The target was thioredoxin-2 from Drosophila yakuba: MVYQIKDKADLNGQLTKASGKLVVLDFFATWCGPCKMISPKLAELSTQYADTVVVLKVDVDECEDIAMEYNISSMPTFVFLKNGVKVEEFAGANAQRLEDVIKANI

The starting binder was a nanobody, numbered sequentially along its chain: QVQLVESGGGLVQPGGSLRLSCAASGFTFSGNSMTWVRQAPGKGPEWIAVIYYDGTIIRTDSTKGRFTISRDNAKNTLYLQMTSLKPEDTALYYCAKLEETRGLVRIEYRGPGTQVTVSS

Computed backbone of the complex, before any changes:
């Protein structure tokens, strides 16, 4: 299941709730065509790995403070966290890489 | 060299209108997607609208339809028509050339911006 983050406090709460799972942060913008293209694949992976993966979406225009904290400059950007520690990050709607990174960290 | 130069900003009373222009040079304007972004003091950048090279327009809901993006490919100029201006629209407005490669979108070039101040 894909959850959209409301603000920084919400992000912190969701990260705590996801302890022990791989967290995928999807930094996106509503005007971003590539973000729309990869969204179905991300949803599919979220369902397929629901026991081990949590997908959190962050709208860079609504959550400007979070996007600045993570130094987001292109969309989509995927940040992978495990127990609060970043294990991988990449930009671009690369469905194969998205799945490969998930598999490598669960 | 890519250049983007905004104009048309200034001081305006609430309820007023402004038309911002962005003169582009140094690239094939008609083949590139463009955007308007604003940044208010103490806040992060907020996109306003995108016009894609094929003419497709996507606008932010936050302006409630008061702002209209358009382009004139013959004049290499991007426009933002702003109406019903409010104090919260006070910001530096800049245009930007988007890069859409390898499945990502990012701002490739931006102009220096034009200040819009809405104050009674």
């Amino acid at each position: 299941m894909v959850y959209q983050i409301k603000d920084k406090a919400d992000l912190n709460g969701q990260l705590t709730k996801a302890s022990g799972k791989l967290v995928v942060l999807d930094f996106f913008a509503t005007w971003c065509g590539p973000c729309k293209m990869i969204s179905p694949k991300l949803a599919e992976l979220s369902t397929q790995y629901a026991d081990t993966v949590v997908v959190l979406k962050v709208d860079v225009d609504e959550c400007e403070d979070i996007a600045m904290e993570y130094n987001i400059s292109s969309m989509p950007t995927f940040v992978f966290l495990k127990n609060g520690v970043k294990v991988e990050e990449f930009a671009g709607a690369n469905a194969q890489r998205l799945e490969d990174v998930i598999k490598a960290n669960i | 060299q890519v250049q983007l130069v905004e104009s048309g900003g200034g001081l305006v009373q609430p309820g007023g209108s402004l038309r911002l222009s962005c003169a582009a040079s140094g690239f094939t304007f008609s083949g590139n997607s463009m955007t308007w972004v604003r940044q208010a003091p103490g806040k992060g950048p907020e996109w306003i609208a995108v016009i894609y090279y094929d003419g497709t327009i996507i606008r932010t809901d936050s302006t409630k339809g008061r702002f209209t993006i358009s382009r004139d490919n013959a004049k290499n100029t991007l426009y933002l028509q702003m109406t019903s201006l409010k104090p919260e629209d006070t910001a530096l407005y800049y245009c930007a050339k988007l890069e859409e490669t390898r499945g990502l979108v990012r701002i490739e070039y931006r102009g220096p911006g034009t200040q819009v101040t809405v104050s009674s």

Every structure and binding outcome described here was computed, not measured.

With tyrosine in place of Ile58 in CDR2 and glutamate in place of Gly103 in CDR3, the binder's predicted hold on the target tightened. The starting design had no reliable placement, whereas the mutant rested Tyr58 against target Trp31 and formed a hydrogen bond between the backbones of Glu103 and target Ala93. An aromatic ring offers tryptophan a broad surface, and replacing glycine can steady a loop, so either substitution may have helped. This mutant became the reference.

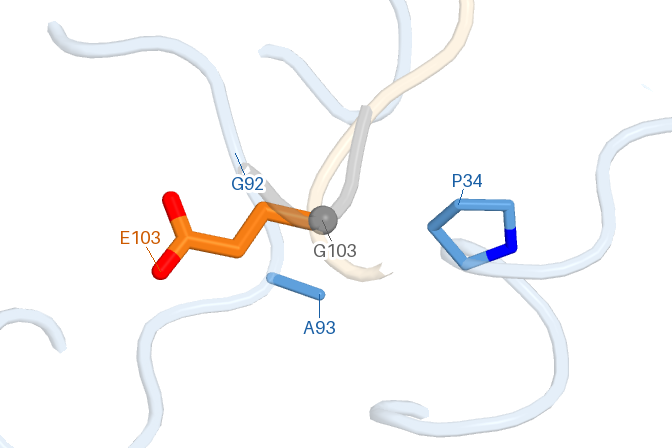
Glutamate in place of Gly103 is shown with target Pro34, Gly92 and Ala93 (old side chain gray, new side chain orange, target residues blue). Only one of the repeated predictions is pictured each time, with dashes for its possible hydrogen bonds; the text goes by what most predictions agree on, which may be fewer bonds.

The next mutant carried threonine in place of Glu103 and aspartate in place of Leu104; predicted affinity fell far below that of the reference. These CDR3 residues had bonded to target Ala93 and lain against target Gly92, respectively, and the binder could no longer be placed with confidence. Branching near the backbone at 103 or a charge on a nonpolar contact at 104 could have been responsible.

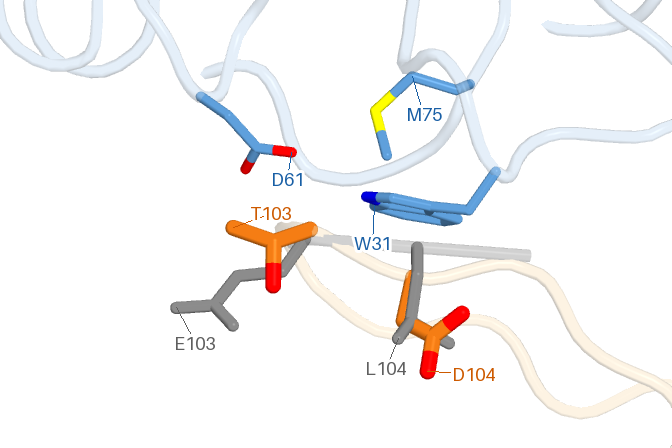
Threonine in place of Glu103 and aspartate in place of Leu104 are shown with target Trp31, Asp61 and Met75, the reference overlaid on the mutant.

Following substitution of glutamine in place of Arg106 in CDR3, modelled affinity was roughly maintained. Glutamine kept arginine's packing against target Ser74 and added a hydrogen bond to it, suggesting that the positive charge was dispensable. New contacts elsewhere brought no evident advantage, and arginine was retained.

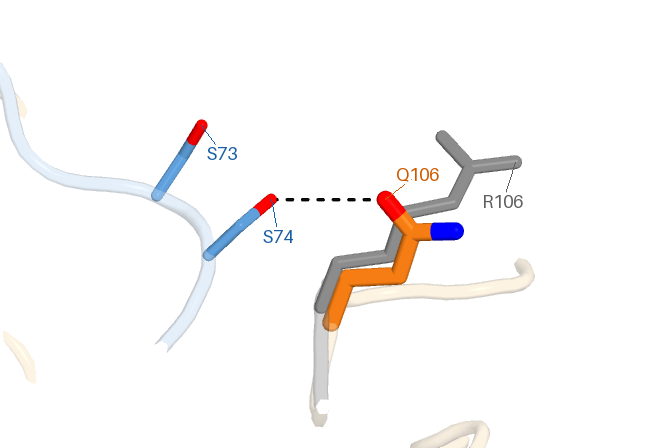
Glutamine in place of Arg106 is shown with target Ser73 and Ser74.

For glutamate in place of Arg102 and isoleucine in place of Val105, both in CDR3, the computed interface was likely better than that of the reference. Residue 102 only grazed target Pro34 before and after. Like valine, Ile105 lay against target Trp31, Cys32 and Pro34 and paired its backbone with that of target Met75. Its extra carbon may have filled this nonpolar patch more fully, but the charge reversal at 102 could also have contributed. Both substitutions were carried forward.

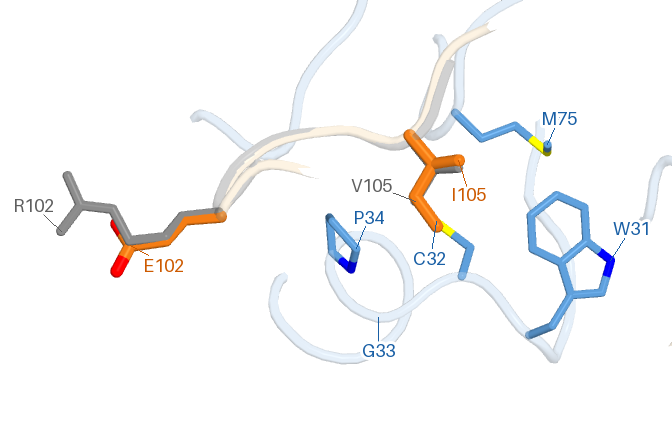
Isoleucine in place of Val105 and glutamate in place of Arg102 appear with target Trp31, Cys32, Pro34 and Met75.

Valine in place of Ile58's successor, Tyr58, together with lysine in place of Ile107, was predicted to be highly detrimental to binding. In the reference, Tyr58 met target Trp31 and the backbone of Ile107 in CDR3 bonded to that of target Ser73. The mutant had no dependable binding mode. Loss of the ring and addition of a charge were both possible causes, and neither substitution was kept.

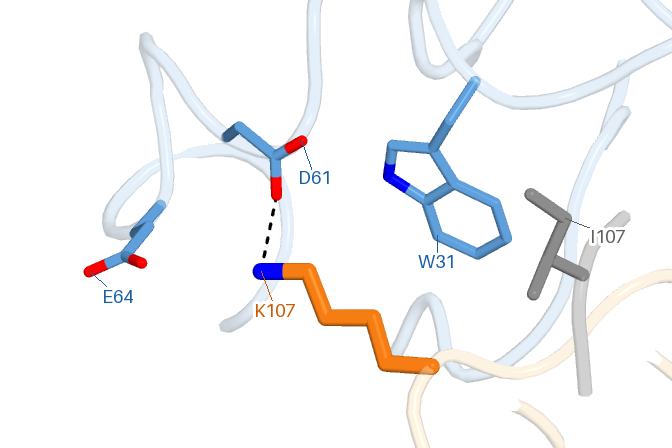
Lysine in place of Ile107 is shown with target Trp31, Asp61 and Glu64, the reference overlaid on the mutant.

In a word, the predicted effect of aspartate in place of the binder's Gly31 and phenylalanine in place of Leu104 was neutral. Residue 31, in CDR1, had no lasting contact in either form. At 104, leucine's packing against target Gly92 gave way to light contact across target Pro34, Met75, Pro76 and Gly92. Gains and losses elsewhere may have balanced out, and the reference stood.

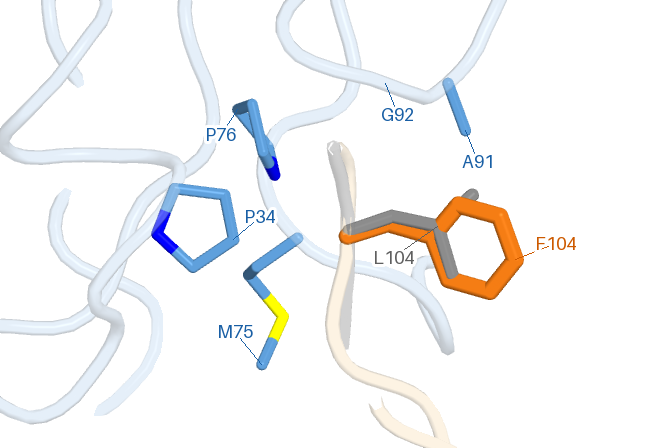
Phenylalanine in place of Leu104 is shown with target Pro34, Met75, Pro76 and Gly92.

With aspartate in place of Gly31, lysine in place of Tyr53 and phenylalanine in place of Leu104, the binder's modelled hold tightened. Phe104 brushed the same target residues as in the preceding mutant, from which this one differed only by Lys53 in CDR2. Lysine therefore made the difference in this background. Neither it nor the tyrosine touched the target consistently, so direct contacts did not explain the gain. All three substitutions entered the reference.

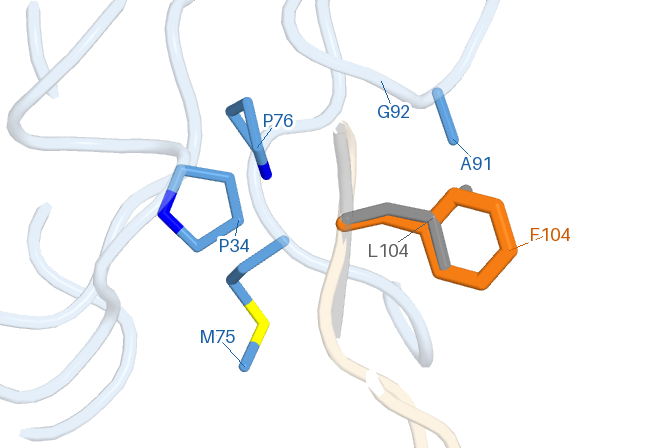
Phenylalanine in place of Leu104 appears with target Pro34, Met75, Pro76, Ala91 and Gly92.

Another mutant carried threonine in place of Phe104; predicted affinity decreased. Threonine settled against target Ala91, giving up the ring's light, widespread contacts. Binder Tyr52 also lost its hydrogen bond to target Trp31, and Ile105 its packing against target Cys32. Since leucine and phenylalanine had performed similarly, a small polar residue seemed less suited to this largely nonpolar surface. Phe104 was retained.

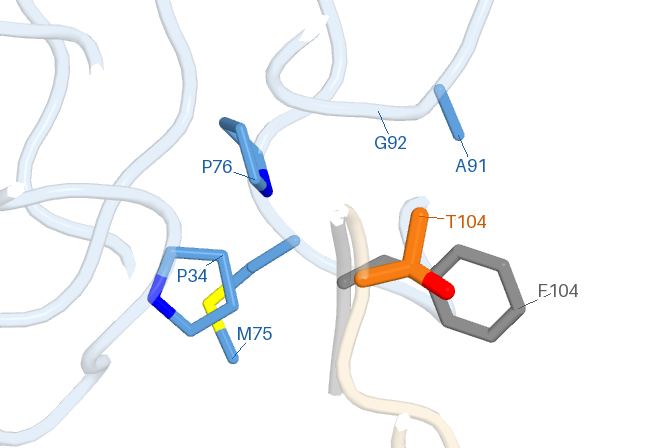
Threonine in place of Phe104 is shown with target Pro34, Met75, Pro76, Ala91 and Gly92.

Following substitution of histidine in place of Glu103, computed affinity declined relative to the reference. Histidine preserved the backbone pairing with target Ala93 and added a hydrogen bond to that residue's backbone, but lacked glutamate's packing against target Gly92. The ring may have fitted this loop less well than a flexible chain, despite the added bond. Glutamate stayed.

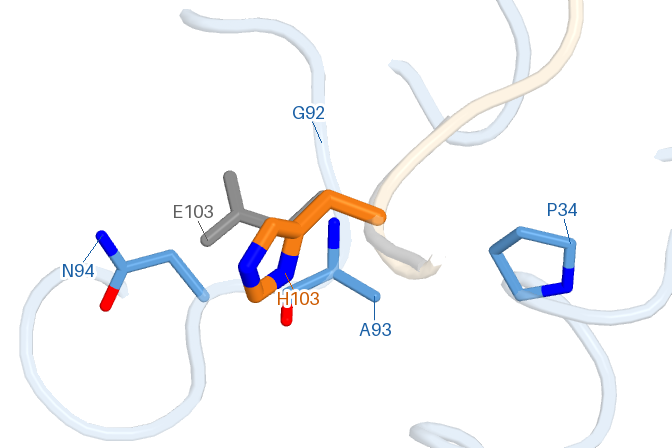
Histidine in place of Glu103 is shown with target Pro34, Gly92, Ala93 and Asn94.

For valine in place of Tyr58 alone, the predicted interface was likely far worse than that of the reference. Without the ring that had rested on target Trp31, no reliable placement emerged. Valine was probably too short to cover the tryptophan. This substitution was rejected, and it was sufficient to account for the earlier collapse alongside Lys107, leaving the effect of that lysine unknown.

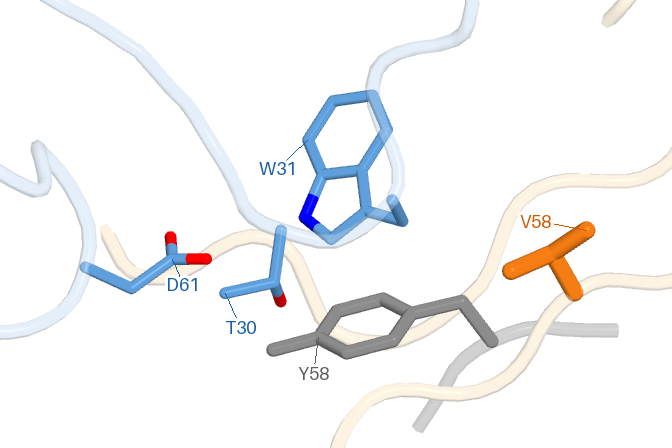
Valine in place of Tyr58 is shown with target Thr30, Trp31 and Asp61.

Methionine in place of Tyr52 in CDR2 was predicted to benefit binding. Tyrosine had hydrogen-bonded to the backbone of target Trp31, whereas methionine only skimmed that residue. In the binder's framework, however, Pro45 gained packing against target Asn71, and Trp47 gained a bond to the backbone of target Ile72 and packing against target Ser73. The more flexible side chain may have let the framework seat better on this loop. Met52 was carried forward.

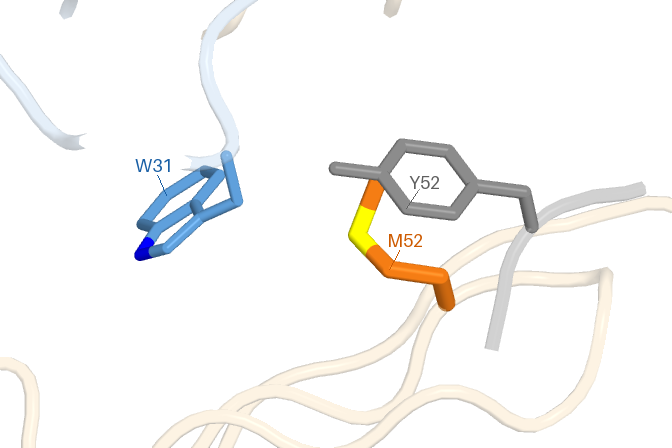
Methionine in place of Tyr52 is shown with target Trp31.

Taken together, leucine in place of Glu103 and aspartate in place of Glu108 were about neutral for predicted binding. Leucine kept the backbone bond to target Ala93, and residue 108 in CDR3 had no persistent contact before or after. Position 103 thus appeared not to require a charge, as would be expected of a contact made through the main chain. The reference was unchanged.

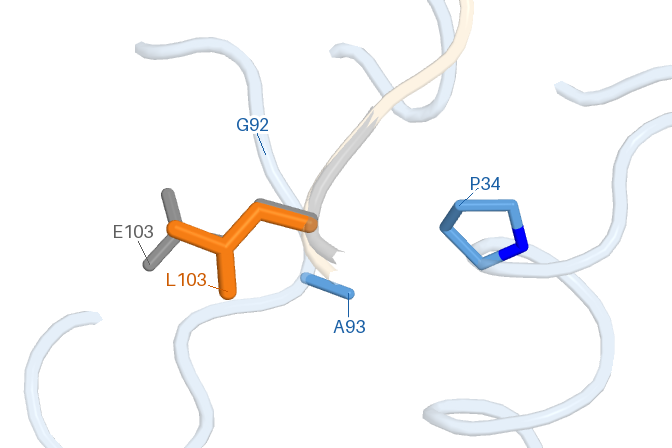
Leucine in place of Glu103 is shown with target Pro34, Gly92 and Ala93.

With phenylalanine in place of Met52 and methionine in place of Glu102, the predicted hold loosened greatly. Residue 52 lost its light touch on target Trp31, while residue 102 grazed target Pro34 and Met37 instead of Pro34 and Ala93. Binder Pro45 moved from target Asn71 to the helical residues Glu64 and Met68, suggesting a shifted framework. The loss could not be assigned to either substitution, and both were discarded.

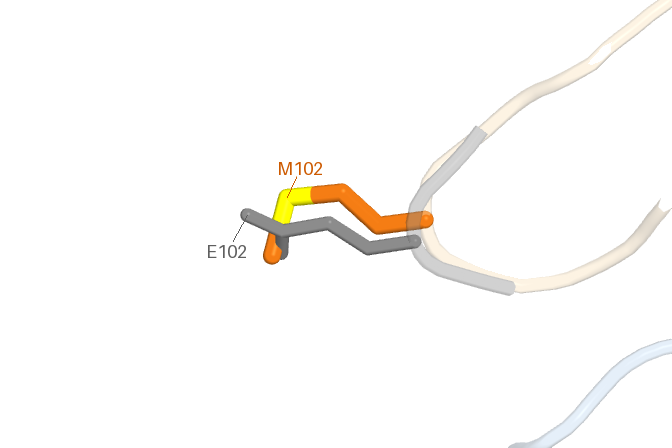
Methionine in place of Glu102 is shown, with no target residue near enough to be drawn.

A further mutant carried isoleucine in place of Val50 in CDR2 and glutamine in place of Ile107; modelled affinity decreased. Residue 50 still lay against target Trp31, and the backbone bond from residue 107 to target Ser73 persisted. Binder Ser62 lost a hydrogen bond to target Glu64, but contacts at the substituted positions did not explain the result. Neither substitution was kept.

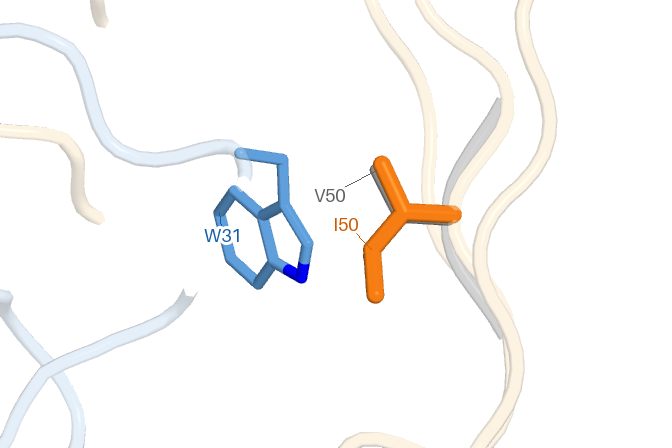
Isoleucine in place of Val50 is shown with target Trp31.

Following substitution of asparagine in place of Ile107, predicted affinity increased. The backbone bond to target Ser73 gave way to a glancing contact, and binder Trp47 lost its bond to target Ile72. Meanwhile, framework Thr60 bonded to the backbone of target Asp61, and the binder's own Asp61 packed against that residue, although it also approached the like charge of target Glu62. The benefit may have come from this rearrangement rather than any contact of the asparagine. Asn107 joined the reference.

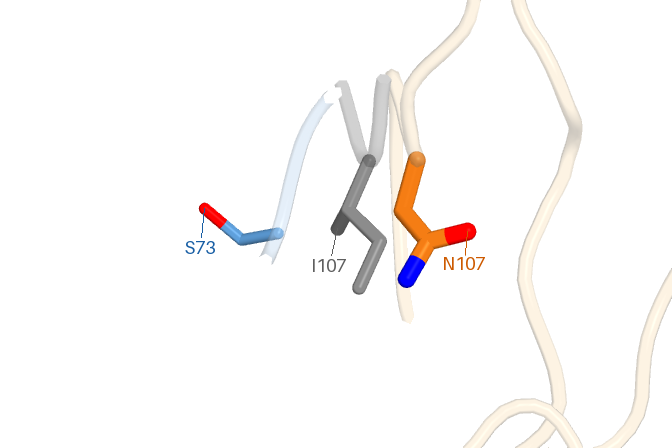
Asparagine in place of Ile107 is shown with target Ser73.

For methionine in place of Tyr58, glutamine in place of Phe104 and serine in place of Ile105, the computed interface was likely much poorer than that of the reference. The original side chains had together covered target Trp31, Cys32 and Met75 and brushed the neighbouring surface. The mutant could not be positioned reliably and was dropped. Loss of aromatic and nonpolar packing was a plausible cause, though the share of each substitution was unresolved.

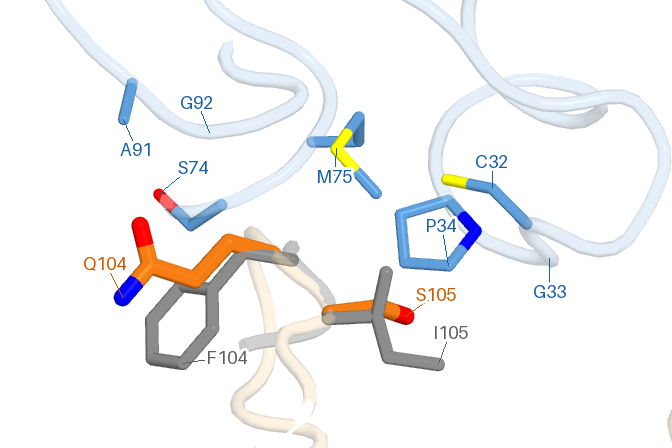
Serine in place of Ile105 and glutamine in place of Phe104 appear with target Cys32, Pro34, Ser74, Met75 and Gly92.

Isoleucine in place of Glu103 was predicted to be severely detrimental to binding. Glutamate had paired its backbone with target Ala93, and the mutant had no trustworthy placement. Leucine had been tolerated here in an earlier background, so hydrophobicity alone was an unlikely cause. Isoleucine, like the threonine tried before, branches at the beta carbon, which may have disfavoured the loop shape needed for that bond. Glu103 was retained.

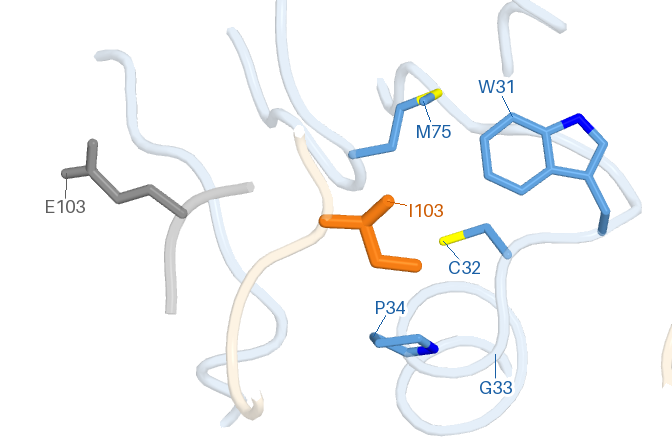
Isoleucine in place of Glu103 is shown with target Trp31, Cys32, Pro34 and Met75, the reference overlaid on the mutant.

In short, tyrosine in place of Glu102 with methionine in place of Phe104 was far worse for predicted binding. Both original residues had touched the target only lightly, around Pro34 and the loop bearing Gly92 and Ala93, yet the mutant had no well-defined binding mode. Those faint contacts did not explain so large a loss, and the pair was rejected.

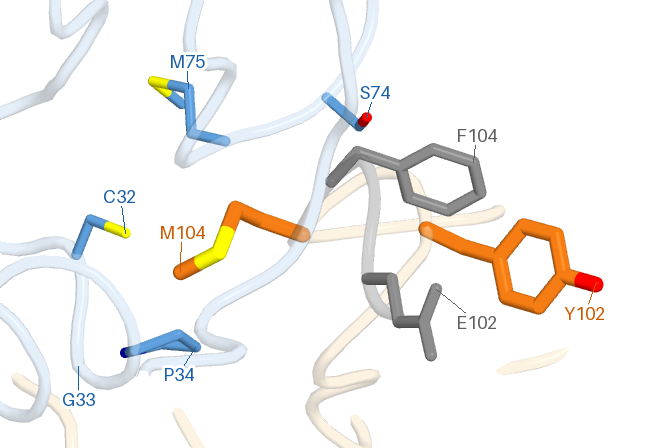
Methionine in place of Phe104 and tyrosine in place of Glu102 appear with target Cys32, Pro34, Ser74 and Met75, the reference overlaid on the mutant.

With phenylalanine in place of Tyr58, the modelled hold loosened. The ring still rested on target Trp31, but binder Thr60 exchanged its bond to the backbone of target Asp61 for packing there and contacts with target Glu64. The tyrosine hydroxyl may have helped position the nearby framework, although no hydrogen bond from it to the target was seen. Tyrosine was kept.

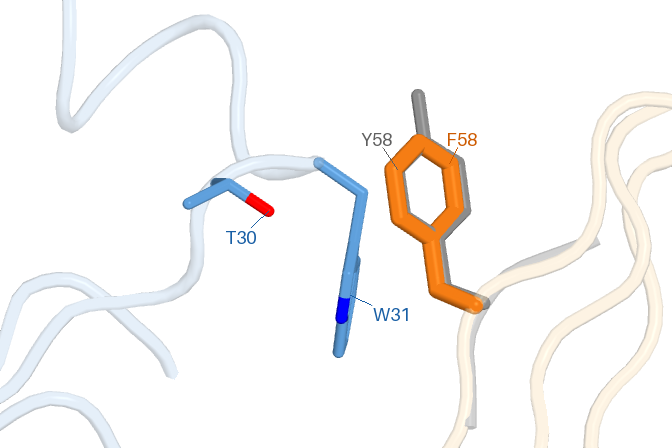
Phenylalanine in place of Tyr58 is shown with target Thr30 and Trp31.

The best design overall carried Asp31, Met52, Lys53, Tyr58, Glu102, Glu103, Phe104, Ile105 and Asn107. It had a confidently modelled interface and was predicted to bind far better than the starting nanobody. Its sequence was: QVQLVESGGGLVQPGGSLRLSCAASGFTFSDNSMTWVRQAPGKGPEWIAVIMKDGTIYRTDSTKGRFTISRDNAKNTLYLQMTSLKPEDTALYYCAKLEETEEFIRNEYRGPGTQVTVSS

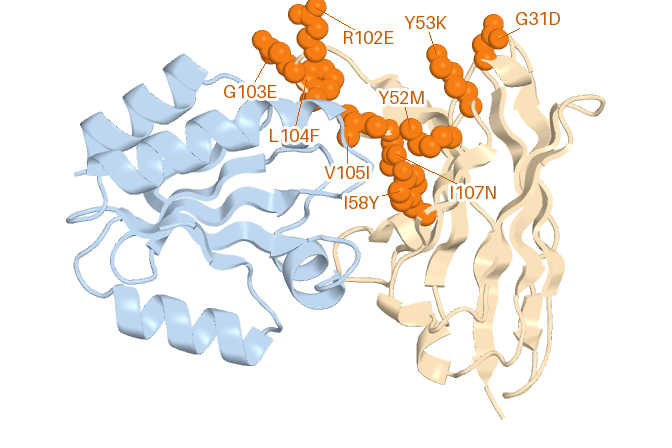
The whole final complex is shown with the target in pale blue, the binder in pale orange and the side chains that differ from the start as orange spheres.

The predictions favoured a binder that surrounded target Trp31 with aromatic and aliphatic side chains, supplied by Trp47, Val50, Tyr58, Leu98 and Ile105. At 58, tyrosine was preferred to phenylalanine and greatly preferred to valine. CDR3 was anchored by backbone bonds from Glu103 to target Ala93 and from Ile105 to target Met75. Glutamate or leucine suited 103, phenylalanine or leucine suited 104, and arginine or glutamine at 106 served against target Ser74. The framework also carried the interface, with backbone bonds from Gly44 to target Met68 and contacts from residues 60 to 62 around target Asp61 and Glu64. Methionine at 52, lysine at 53 and asparagine at 107 were favoured despite little or no direct contact. The predictions argued against histidine or beta-branched residues at 103, a small polar residue at 104, and thinning the nonpolar cover over target Trp31.